Editing a nanobody against a DUF2188 domain-containing protein

The target is a DUF2188 domain-containing protein from Aurantimonadaceae.

Target sequence: MITETVYRSSNGDDWQLEREASGAATVVHRANPGSGGKITRMPVDEFLDRHSDGSPESQDVREALARSPDR

Starting nanobody, numbered sequentially along the chain: QVQLQESGGGLVQAGGSLRLSCAASAALSNIYAVGWYRQAPGKERAAAAAAFGGQIVYAADSVKGRFTISRDNAKNTVYLQMNSLKPEDTAVYYCAAMLKGGGGYYYWGQGTQVTVSS

Predicted starting complex, target first:
């Protein structure tokens, strides 16, 4: 499994992309400690369906996926 | 699963243009992303330009301003327009696509050779 930090917001939220050797990808959101530090994991298909606009995290996830596909 | 077939490669003089095609066996509405990747002799395969939907989200610095991506939904085909070609653009070009529902998997074409002569 390969993990890449793809976006960190100004308030310290962290967005990572995890890839399994099989090619399956998961987006991990780590809320900043001041917001409780909640960790949310979402399959990439669900992330792409829910985040269709141009938010910085959505843009950076899309760029990371495109730059380094599963092969 | 989707099958991708590249075409349009060939020999072209420096400064010339070439349009590559990537025909998909699935409707483009079922594809999140299509990208073009190239492997030059002795080098690792690297992204040239890639799009989610109809918008480029990544292009290598070496091709910015020269390569564009377009699509024809009726033909389930994505195009790479390559302008102002240089000898260093010589490579095997692959298209790859991420299907909706595939969990992030990319399906790859077989590649088409582009050779740019000085």
């Amino acid at each position: 499994m390969i993990t890449e930090t793809v976006y960190r917001s100004s308030n310290g939220d962290d967005w990572q992309l995890e890839r399994e050797a099989s090619g399956a990808a998961t987006v991990v959101h780590r809320a900043n400690p001041g917001s409780g530090g909640k960790i949310t994991r979402m399959p990439v298909d669900e992330f792409l369906d829910r985040h269709s606009d141009g938010s910085p995290e959505s843009q950076d996830v899309r760029e990371a996926l495109a730059r380094s596909p599963d092969r | 699963q989707v099958q991708l077939q590249e075409s349009g490669g060939g020999l072209v003089q420096a400064g010339g243009s070439l349009r590559l095609s990537c025909a998909a066996s699935a409707a483009l509405s079922n594809i999140y992303a299509v990208g073009w990747y190239r492997q030059a002799p002795g080098k690792e395969r690297a992204a040239a330009a890639a799009a989610f939907g109809g918008q480029i989200v990544y292009a290598a610095d070496s091709v910015k301003g020269r390569f564009t991506i377009s699509r024809d939904n009726a033909k389930n085909t994505v195009y790479l327009q390559m302008n102002s070609l240089k000898p260093e653009d010589t490579a095997v070009y692959y298209c790859a696509a991420m299907l909706k529902g595939g969990g992030g998997y990319y399906y790859w074409g077989q590649g088409t050779q582009v050779t740019v002569s000085s």

All structures and binding outcomes here are computational estimates, and none has been measured.

The first variant is p.Ala50Phe/p.Gly101Asn, and predicted binding is weaker than for the starting design. In CDR2, Phe50 rests against the target's Ala66, which the alanine only grazes. In CDR3, Asn101 keeps the glycine's backbone hydrogen bond to target Asp45. These contacts don't explain the decline.

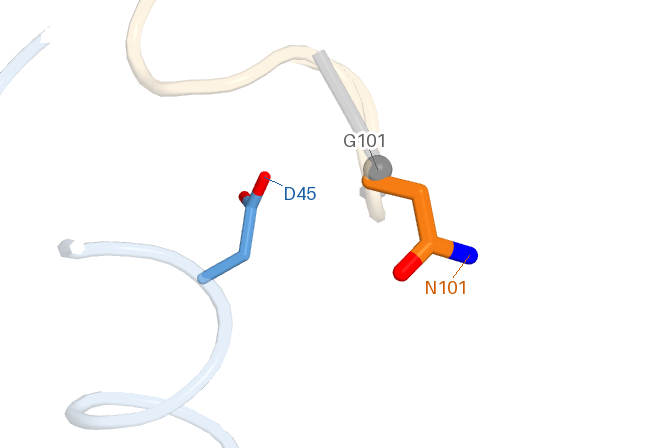
The p.Gly101Asn edit beside Asp45, with the old side chain in gray, the new one in orange and the target in blue. In every panel, a dashed line is a polar contact in that particular model; some don't hold up in repeat predictions, and the text doesn't count them.

With p.Tyr32Gly/p.Tyr58Arg/p.Gly103Tyr/p.Tyr105Thr, predicted binding is much weaker, and the complex cannot be modelled reliably. The edits remove CDR1 Tyr32, which touches and hydrogen-bonds to the target's Asp45 and Asp49, and put a positive charge where CDR2 Tyr58 meets target Arg67. They also add bulk at Gly103, whose backbone bonds to target Ala25 and Asp45. Any of these could be costly, while the binder's Tyr105 has little contact to lose.

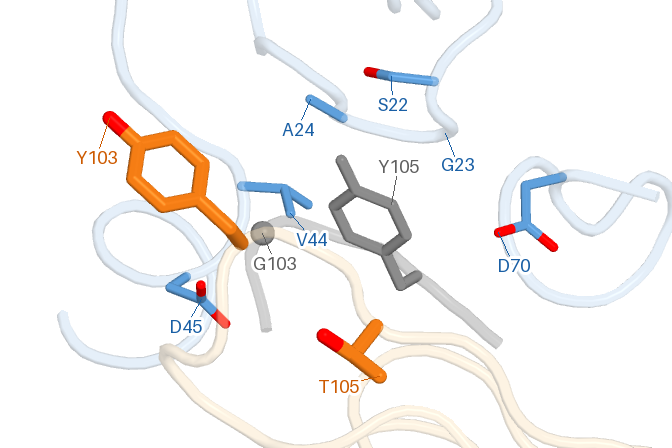
The p.Gly103Tyr/p.Tyr105Thr edits laid onto the earlier pose, near target Ser22, Gly23, Ala24, Val44, Asp45 and Asp70.

The calculation strongly disfavors p.Ala50Tyr/p.Phe52Glu and finds no dependable binding position. In the starting design, CDR2 Phe52 lies against the target's Leu48, Arg62 and Leu65. Glutamate might pair with the arginine, but its charge is a poor match for the leucines. The larger ring at binder position 50 may contribute too.

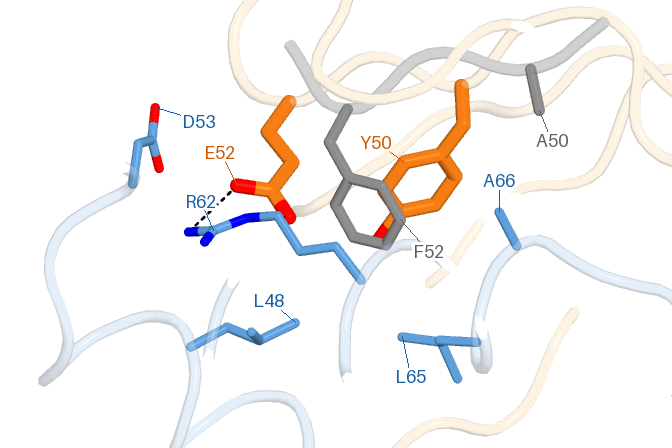
The p.Ala50Tyr/p.Phe52Glu edits with target Leu48, Asp53, Arg62, Leu65 and Ala66.

Next, p.Tyr58Lys/p.Tyr106Asp is expected to hurt badly, again leaving the binding geometry uncertain. The binder gives up Tyr58, which leans on target Glu63 and Arg67, and CDR3 Tyr106, which covers target Pro69 and bonds to the backbone of Leu65. Charged side chains probably cannot replace those flat surfaces, and Asp106 may also be repelled by the target's Asp70.

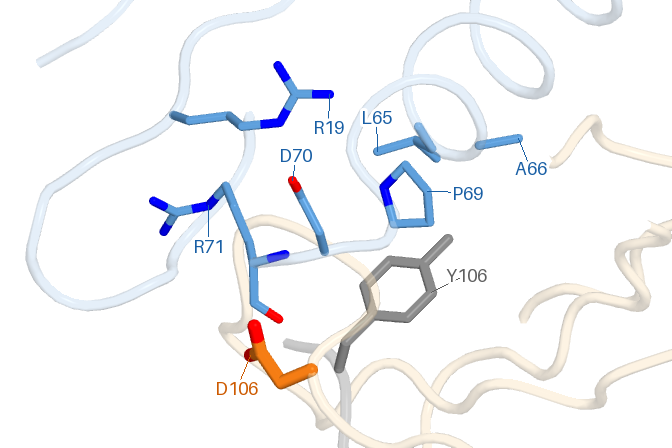
The p.Tyr106Asp edit among target Arg19, Leu65, Ala66, Pro69, Asp70 and Arg71.

For p.Tyr32Leu/p.Val57Ile/p.Gly103Ser/p.Tyr105Gly, the modelled interface deteriorates. Leu32 touches only Asp45 on the target and cannot make the tyrosine's hydrogen bonds. Ser103 gains contact with target Ala24 and keeps the backbone bond to Ala25, but drops the one to Asp45. Ile57 meets target Arg62 just as valine does, and Gly105 stays peripheral. The binder's Met98 also loses target Leu65, so there are several possible causes.

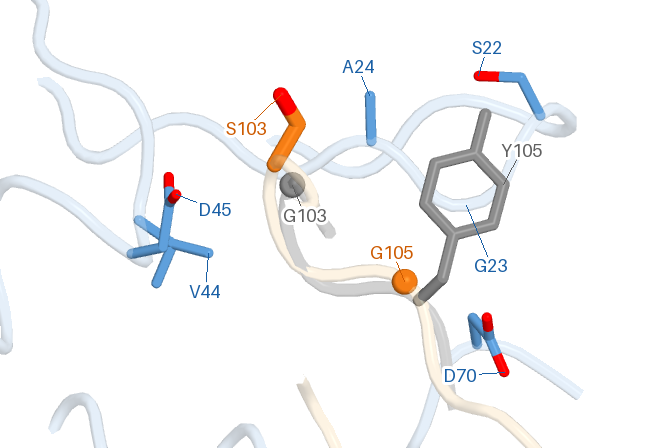
The p.Gly103Ser/p.Tyr105Gly edits near target Ser22, Gly23, Ala24, Val44, Asp45 and Asp70.

The CDR3 variant p.Met98Ala/p.Leu99Trp/p.Gly102Arg/p.Gly104Gln has far weaker predicted binding and no trustworthy model. Alanine gives up the methionine's hydrophobic reach to target Leu65. The other edits add bulk around target Asp45, which Leu99 and Gly104 skim and Gly102 holds through its backbone. Crowding or a changed loop shape is plausible.

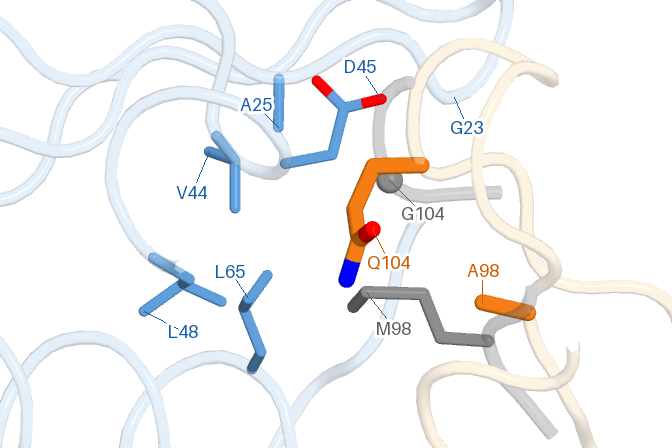
The p.Met98Ala/p.Gly104Gln edits with target Gly23, Ala25, Val44, Asp45, Leu48 and Leu65.

With p.Ala33Leu/p.Gly53Arg/p.Gly102Ser/p.Tyr106Trp, predicted binding is stronger. Two binder positions with no steady contact now engage: CDR1 Leu33 reaches target Leu65, and CDR2 Arg53 forms a salt bridge with target Asp49. Trp106 gives up the tyrosine's hydrogen bond but spreads over the target's Ala66, Pro69 and Asp70, bonding to Asp70 through its own backbone. Ser102 preserves the backbone bond to target Asp45.

The added hydrophobic cover and charge pairing seem to outweigh the losses, which include the contact of binder Phe52 with target Leu65, though no single edit can take the credit. All four carry forward in the best design so far.

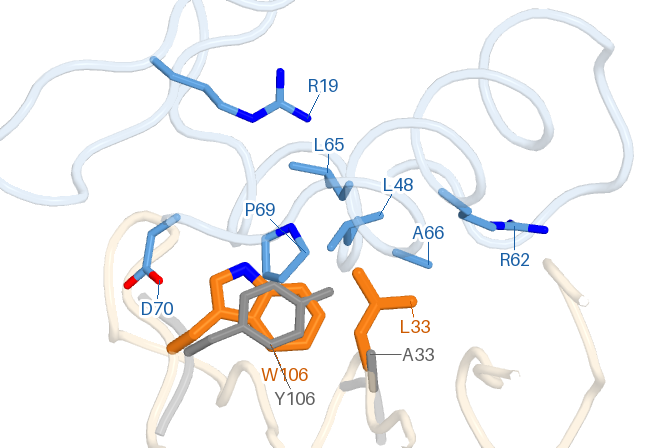
The p.Ala33Leu/p.Tyr106Trp edits with target Arg19, Leu48, Arg62, Leu65, Ala66, Pro69 and Asp70.

On this new background, p.Ala50Leu/p.Gly101Asn is heavily disfavored by the calculation, and the nanobody cannot be placed with confidence. As in the first variant, the edits enlarge an alanine close to target Ala66 and replace a glycine bonded to target Asp45. The old contacts don't reveal which matters more.

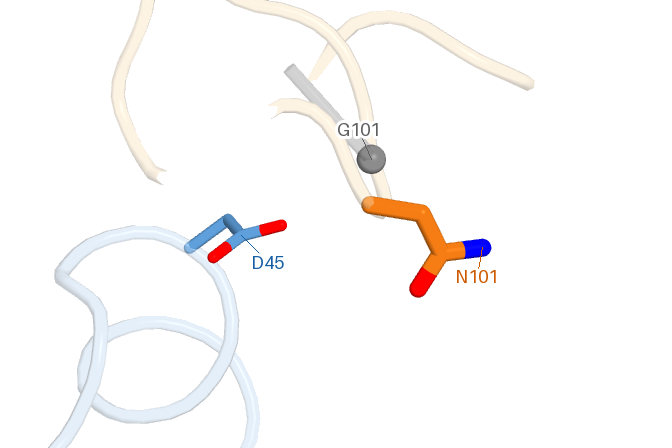
The p.Gly101Asn edit next to target Asp45.

The pair p.Ala50Trp/p.Val57Lys is expected to hurt. Trp50 reaches the target's Arg62, Glu63 and Ala66, while Lys57 loses the valine's contact with Arg62, possibly through charge repulsion. The binder's Phe52 and Arg53 pick up target Asp53, but its Ala47 and Tyr58 both lose target Arg67, and Met98 loses target Leu48. The new contacts appear to come at the expense of the existing fit.

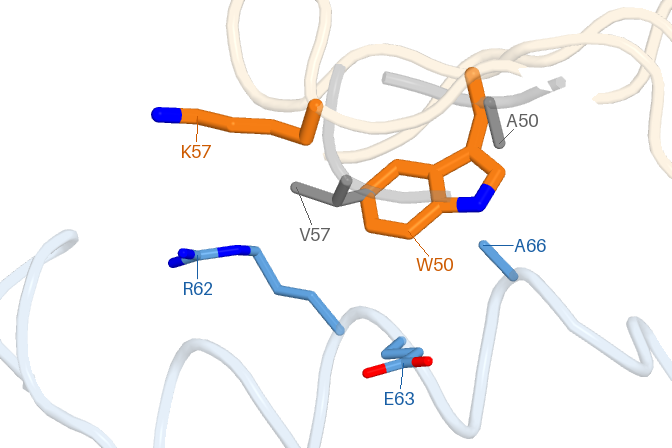
The p.Ala50Trp/p.Val57Lys edits facing target Arg62, Glu63 and Ala66.

Predicted binding is weaker with p.Tyr32Phe/p.Phe52Leu. Without the hydroxyl, Phe32 cannot hydrogen-bond to target Asp49, and Leu52 keeps only Arg62 on the target. Both positions lose target Leu48, as does the binder's Met98. Uncovering that hydrophobic side chain is a likely cost, although the contacts of binder Trp106 shift as well.

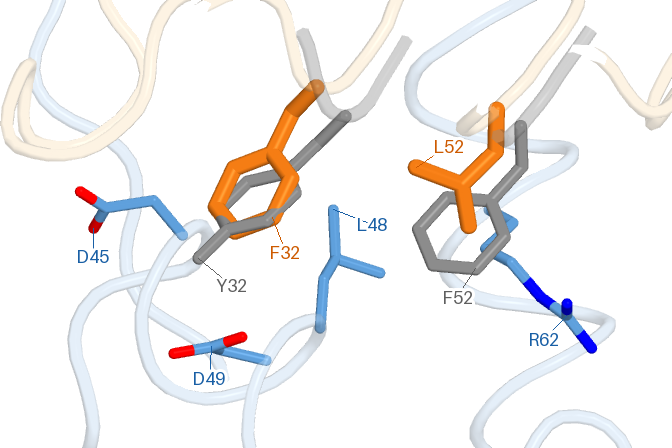
The p.Tyr32Phe/p.Phe52Leu edits with target Asp45, Leu48, Asp49 and Arg62.

The modelled interface deteriorates with p.Ala50Val/p.Tyr58Asp. Val50 makes firmer contact with target Ala66, but Asp58 only brushes the region where the tyrosine lies against target Glu63 and Arg67. No salt bridge to Arg67 forms, and framework Ala47 loses that residue too. This suggests the ring's surface is worth more here than an opposite charge on a short side chain.

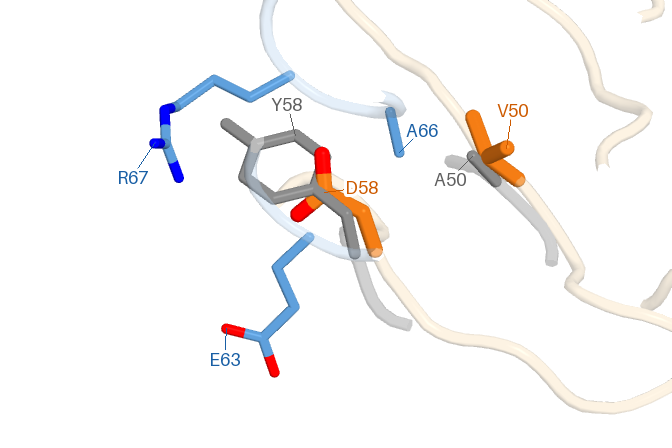
The p.Ala50Val/p.Tyr58Asp edits beside target Glu63, Ala66 and Arg67.

The calculation disfavors p.Gly101Tyr/p.Gly103Arg/p.Gly104Ala/p.Tyr105Phe. Tyr101 loses the glycine's backbone bond to target Asp45. Arg103 keeps its own, but adds no salt bridge and lets go of target Ala25. Ala104 partly compensates by touching Ala25 and bonding to Asp45, while Phe105 makes no steady contact. This stretch of CDR3 seems to work mainly through its backbone, which glycine's flexibility may help position.

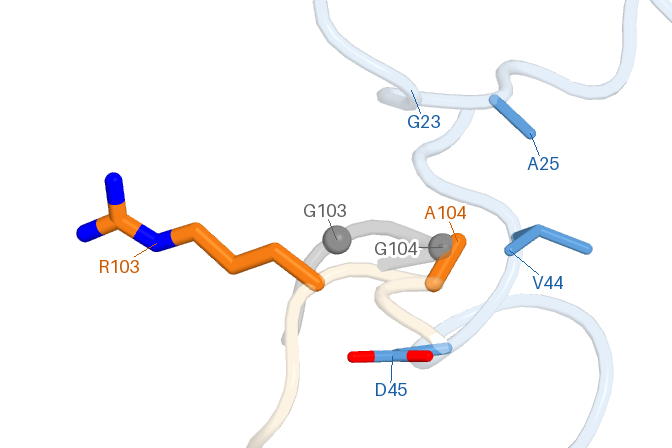
The p.Gly103Arg/p.Gly104Ala edits with target Gly23, Ala25, Val44 and Asp45.

With p.Leu33Phe/p.Tyr58Phe, predicted binding is essentially unchanged. Phe58 keeps the tyrosine's contacts with target Glu63 and Arg67, so the hydroxyl looks dispensable. Phe33 extends beyond target Leu65 to Leu48, Arg62 and Ala66, but the binder's Met98 loses Leu48 and its Trp106 loses the bond to target Asp70. Gains and losses may cancel, and neither edit is kept.

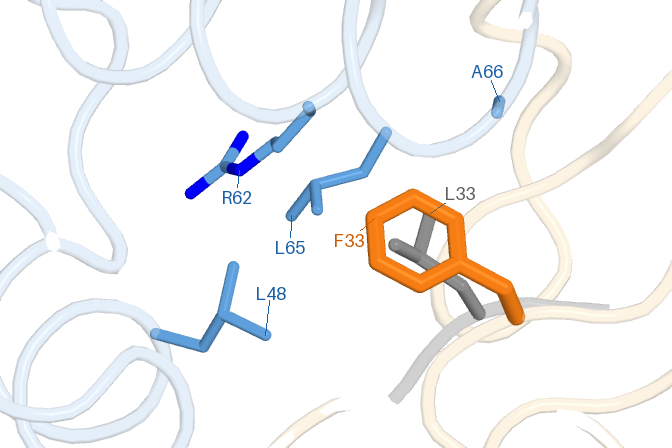
The p.Leu33Phe edit among target Leu48, Arg62, Leu65 and Ala66.

For p.Phe52Gln/p.Tyr58Gln/p.Met98Phe/p.Gly104Thr, the modelled interface deteriorates sharply. In CDR3, Phe98 reaches the target's Val44, Leu48 and Leu65, and Thr104 bonds to the backbone of target Gly23 and Ala24. CDR2, however, loosens. Gln52 hydrogen-bonds to target Arg62 but leaves Leu48, Gln58 has no steady partner, and the salt bridge from binder Arg53 to target Asp49 disappears. Losing both CDR2 rings probably outweighs the gains.

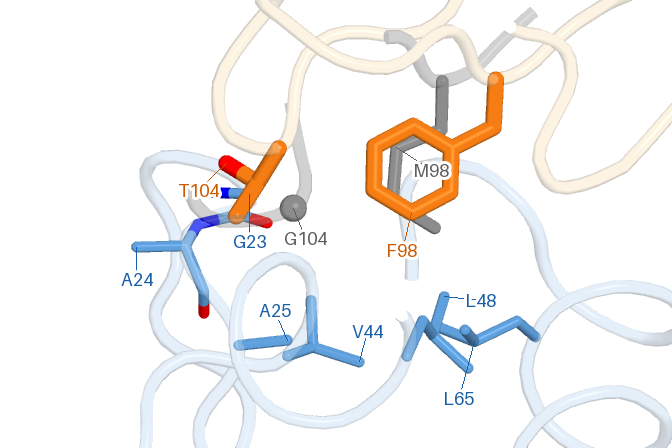
The p.Met98Phe/p.Gly104Thr edits with target Gly23, Ala24, Ala25, Val44, Leu48 and Leu65.

Predicted binding becomes much weaker with p.Gly101Arg/p.Gly103Glu/p.Gly104Ser/p.Trp106Arg. Arg101 and Glu103 lose the glycines' backbone bonds to target Asp45, Glu103 also loses the bond to target Ala25, and Ser104 stays in only faint contact. Arg106 gains hydrogen bonds and a salt bridge to target Asp70, but sits near the like charge of target Arg19. That repulsion and the loosened loop could both contribute.

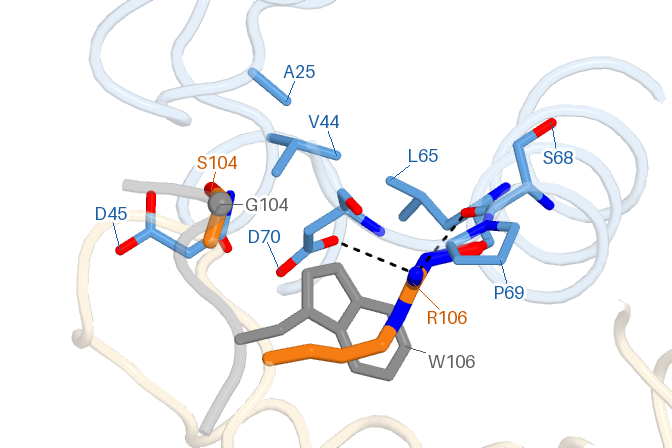
The p.Gly104Ser/p.Trp106Arg edits with target Ala25, Val44, Asp45, Leu65, Ser68, Pro69 and Asp70.

The pair p.Tyr32Leu/p.Met98Ile is favored by the calculation. Leu32 gives up the hydrogen bond to target Asp49 but still touches the target's Asp45, Leu48 and Asp49. Ile98 contacts Asp45, Leu48 and Leu65, where methionine reaches only Leu48. The binder's Arg53 adds a bond to the Asp49 backbone, while its Tyr58 loses target Glu63 and its Gly103 loses target Ala25.

A snugger hydrophobic fit around target Leu48 is a reasonable explanation. The same p.Tyr32Leu edit appears in an earlier, disfavored variant where it misses Leu48, so its value may depend on its neighbors. Both edits join the best design so far.

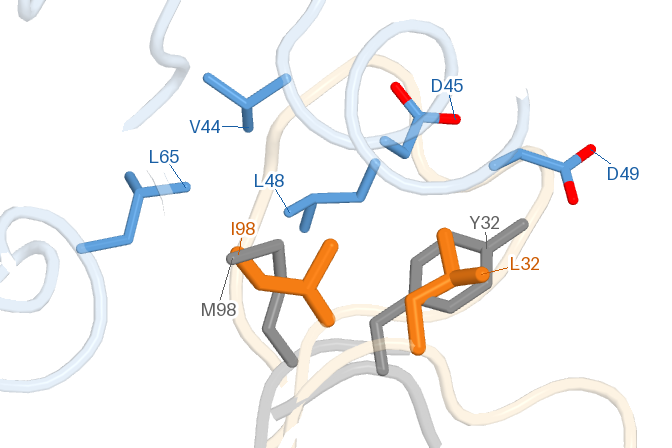
The p.Tyr32Leu/p.Met98Ile edits with target Val44, Asp45, Leu48, Asp49 and Leu65.

The variant p.Leu32Gly/p.Ala50His is expected to hurt considerably. Gly32 loses the leucine's contacts with target Asp45, Leu48 and Asp49, and the binder's Ile98 slips off Leu48 too. His50 merely touches target Ala66, as the alanine already does by this point, while framework Ala47 loses target Arg67. Exposing Leu48 is a likely cost, but the histidine cannot be ruled out.

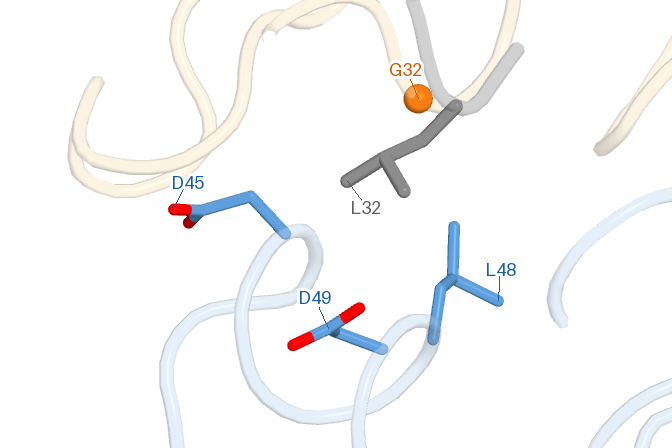
The p.Leu32Gly edit opposite target Asp45, Leu48 and Asp49.

The best design overall carries p.Tyr32Leu/p.Ala33Leu/p.Gly53Arg/p.Met98Ile/p.Gly102Ser/p.Tyr106Trp. Its predicted binding is far stronger than that of the starting nanobody, and its interface is modelled with confidence.

Final sequence: QVQLQESGGGLVQAGGSLRLSCAASAALSNILLVGWYRQAPGKERAAAAAAFRGQIVYAADSVKGRFTISRDNAKNTVYLQMNSLKPEDTAVYYCAAILKGSGGYWYWGQGTQVTVSS

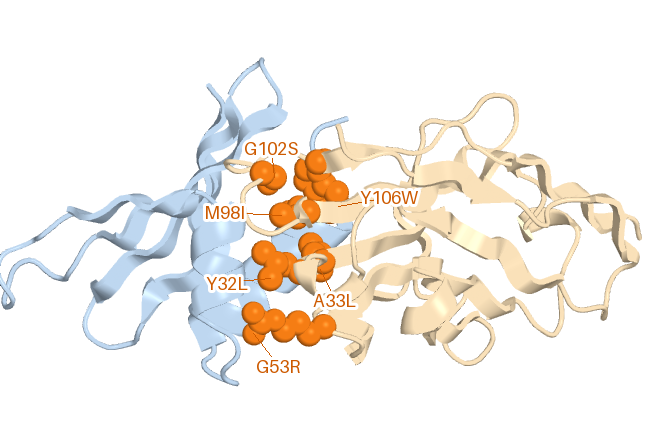
The final complex, with the target in pale blue, the binder in pale orange and the side chains that differ from the start as orange spheres.

For this target, the predictions favor hydrophobic cover over its helical Leu48 and Leu65, supplied by the binder's Leu32, Leu33, Phe52 and Ile98. They favor aromatic rings at binder position 52, against target Arg62, and at position 58, against target Arg67, where tyrosine or phenylalanine appears to serve. The binder's Trp106, with framework Tyr37 and Trp108, covers target Pro69.

The target's two helical aspartates call for different partners. Asp49 takes salt bridges from the binder's Arg53 and Lys100. Asp45 takes backbone hydrogen bonds from binder positions 101 to 104, where the favored design has glycines and a serine at 102.

The calculations argue against glycine at binder position 32, charged or amide side chains in place of the rings at 52, 58 and 106, and bulky replacements for the remaining CDR3 glycines. Every variant that enlarges binder Ala50 is also disfavored, even when it adds contacts. Since all of these edits are tested in combination, the preferences are patterns across predictions and the effect of each edit alone remains uncertain.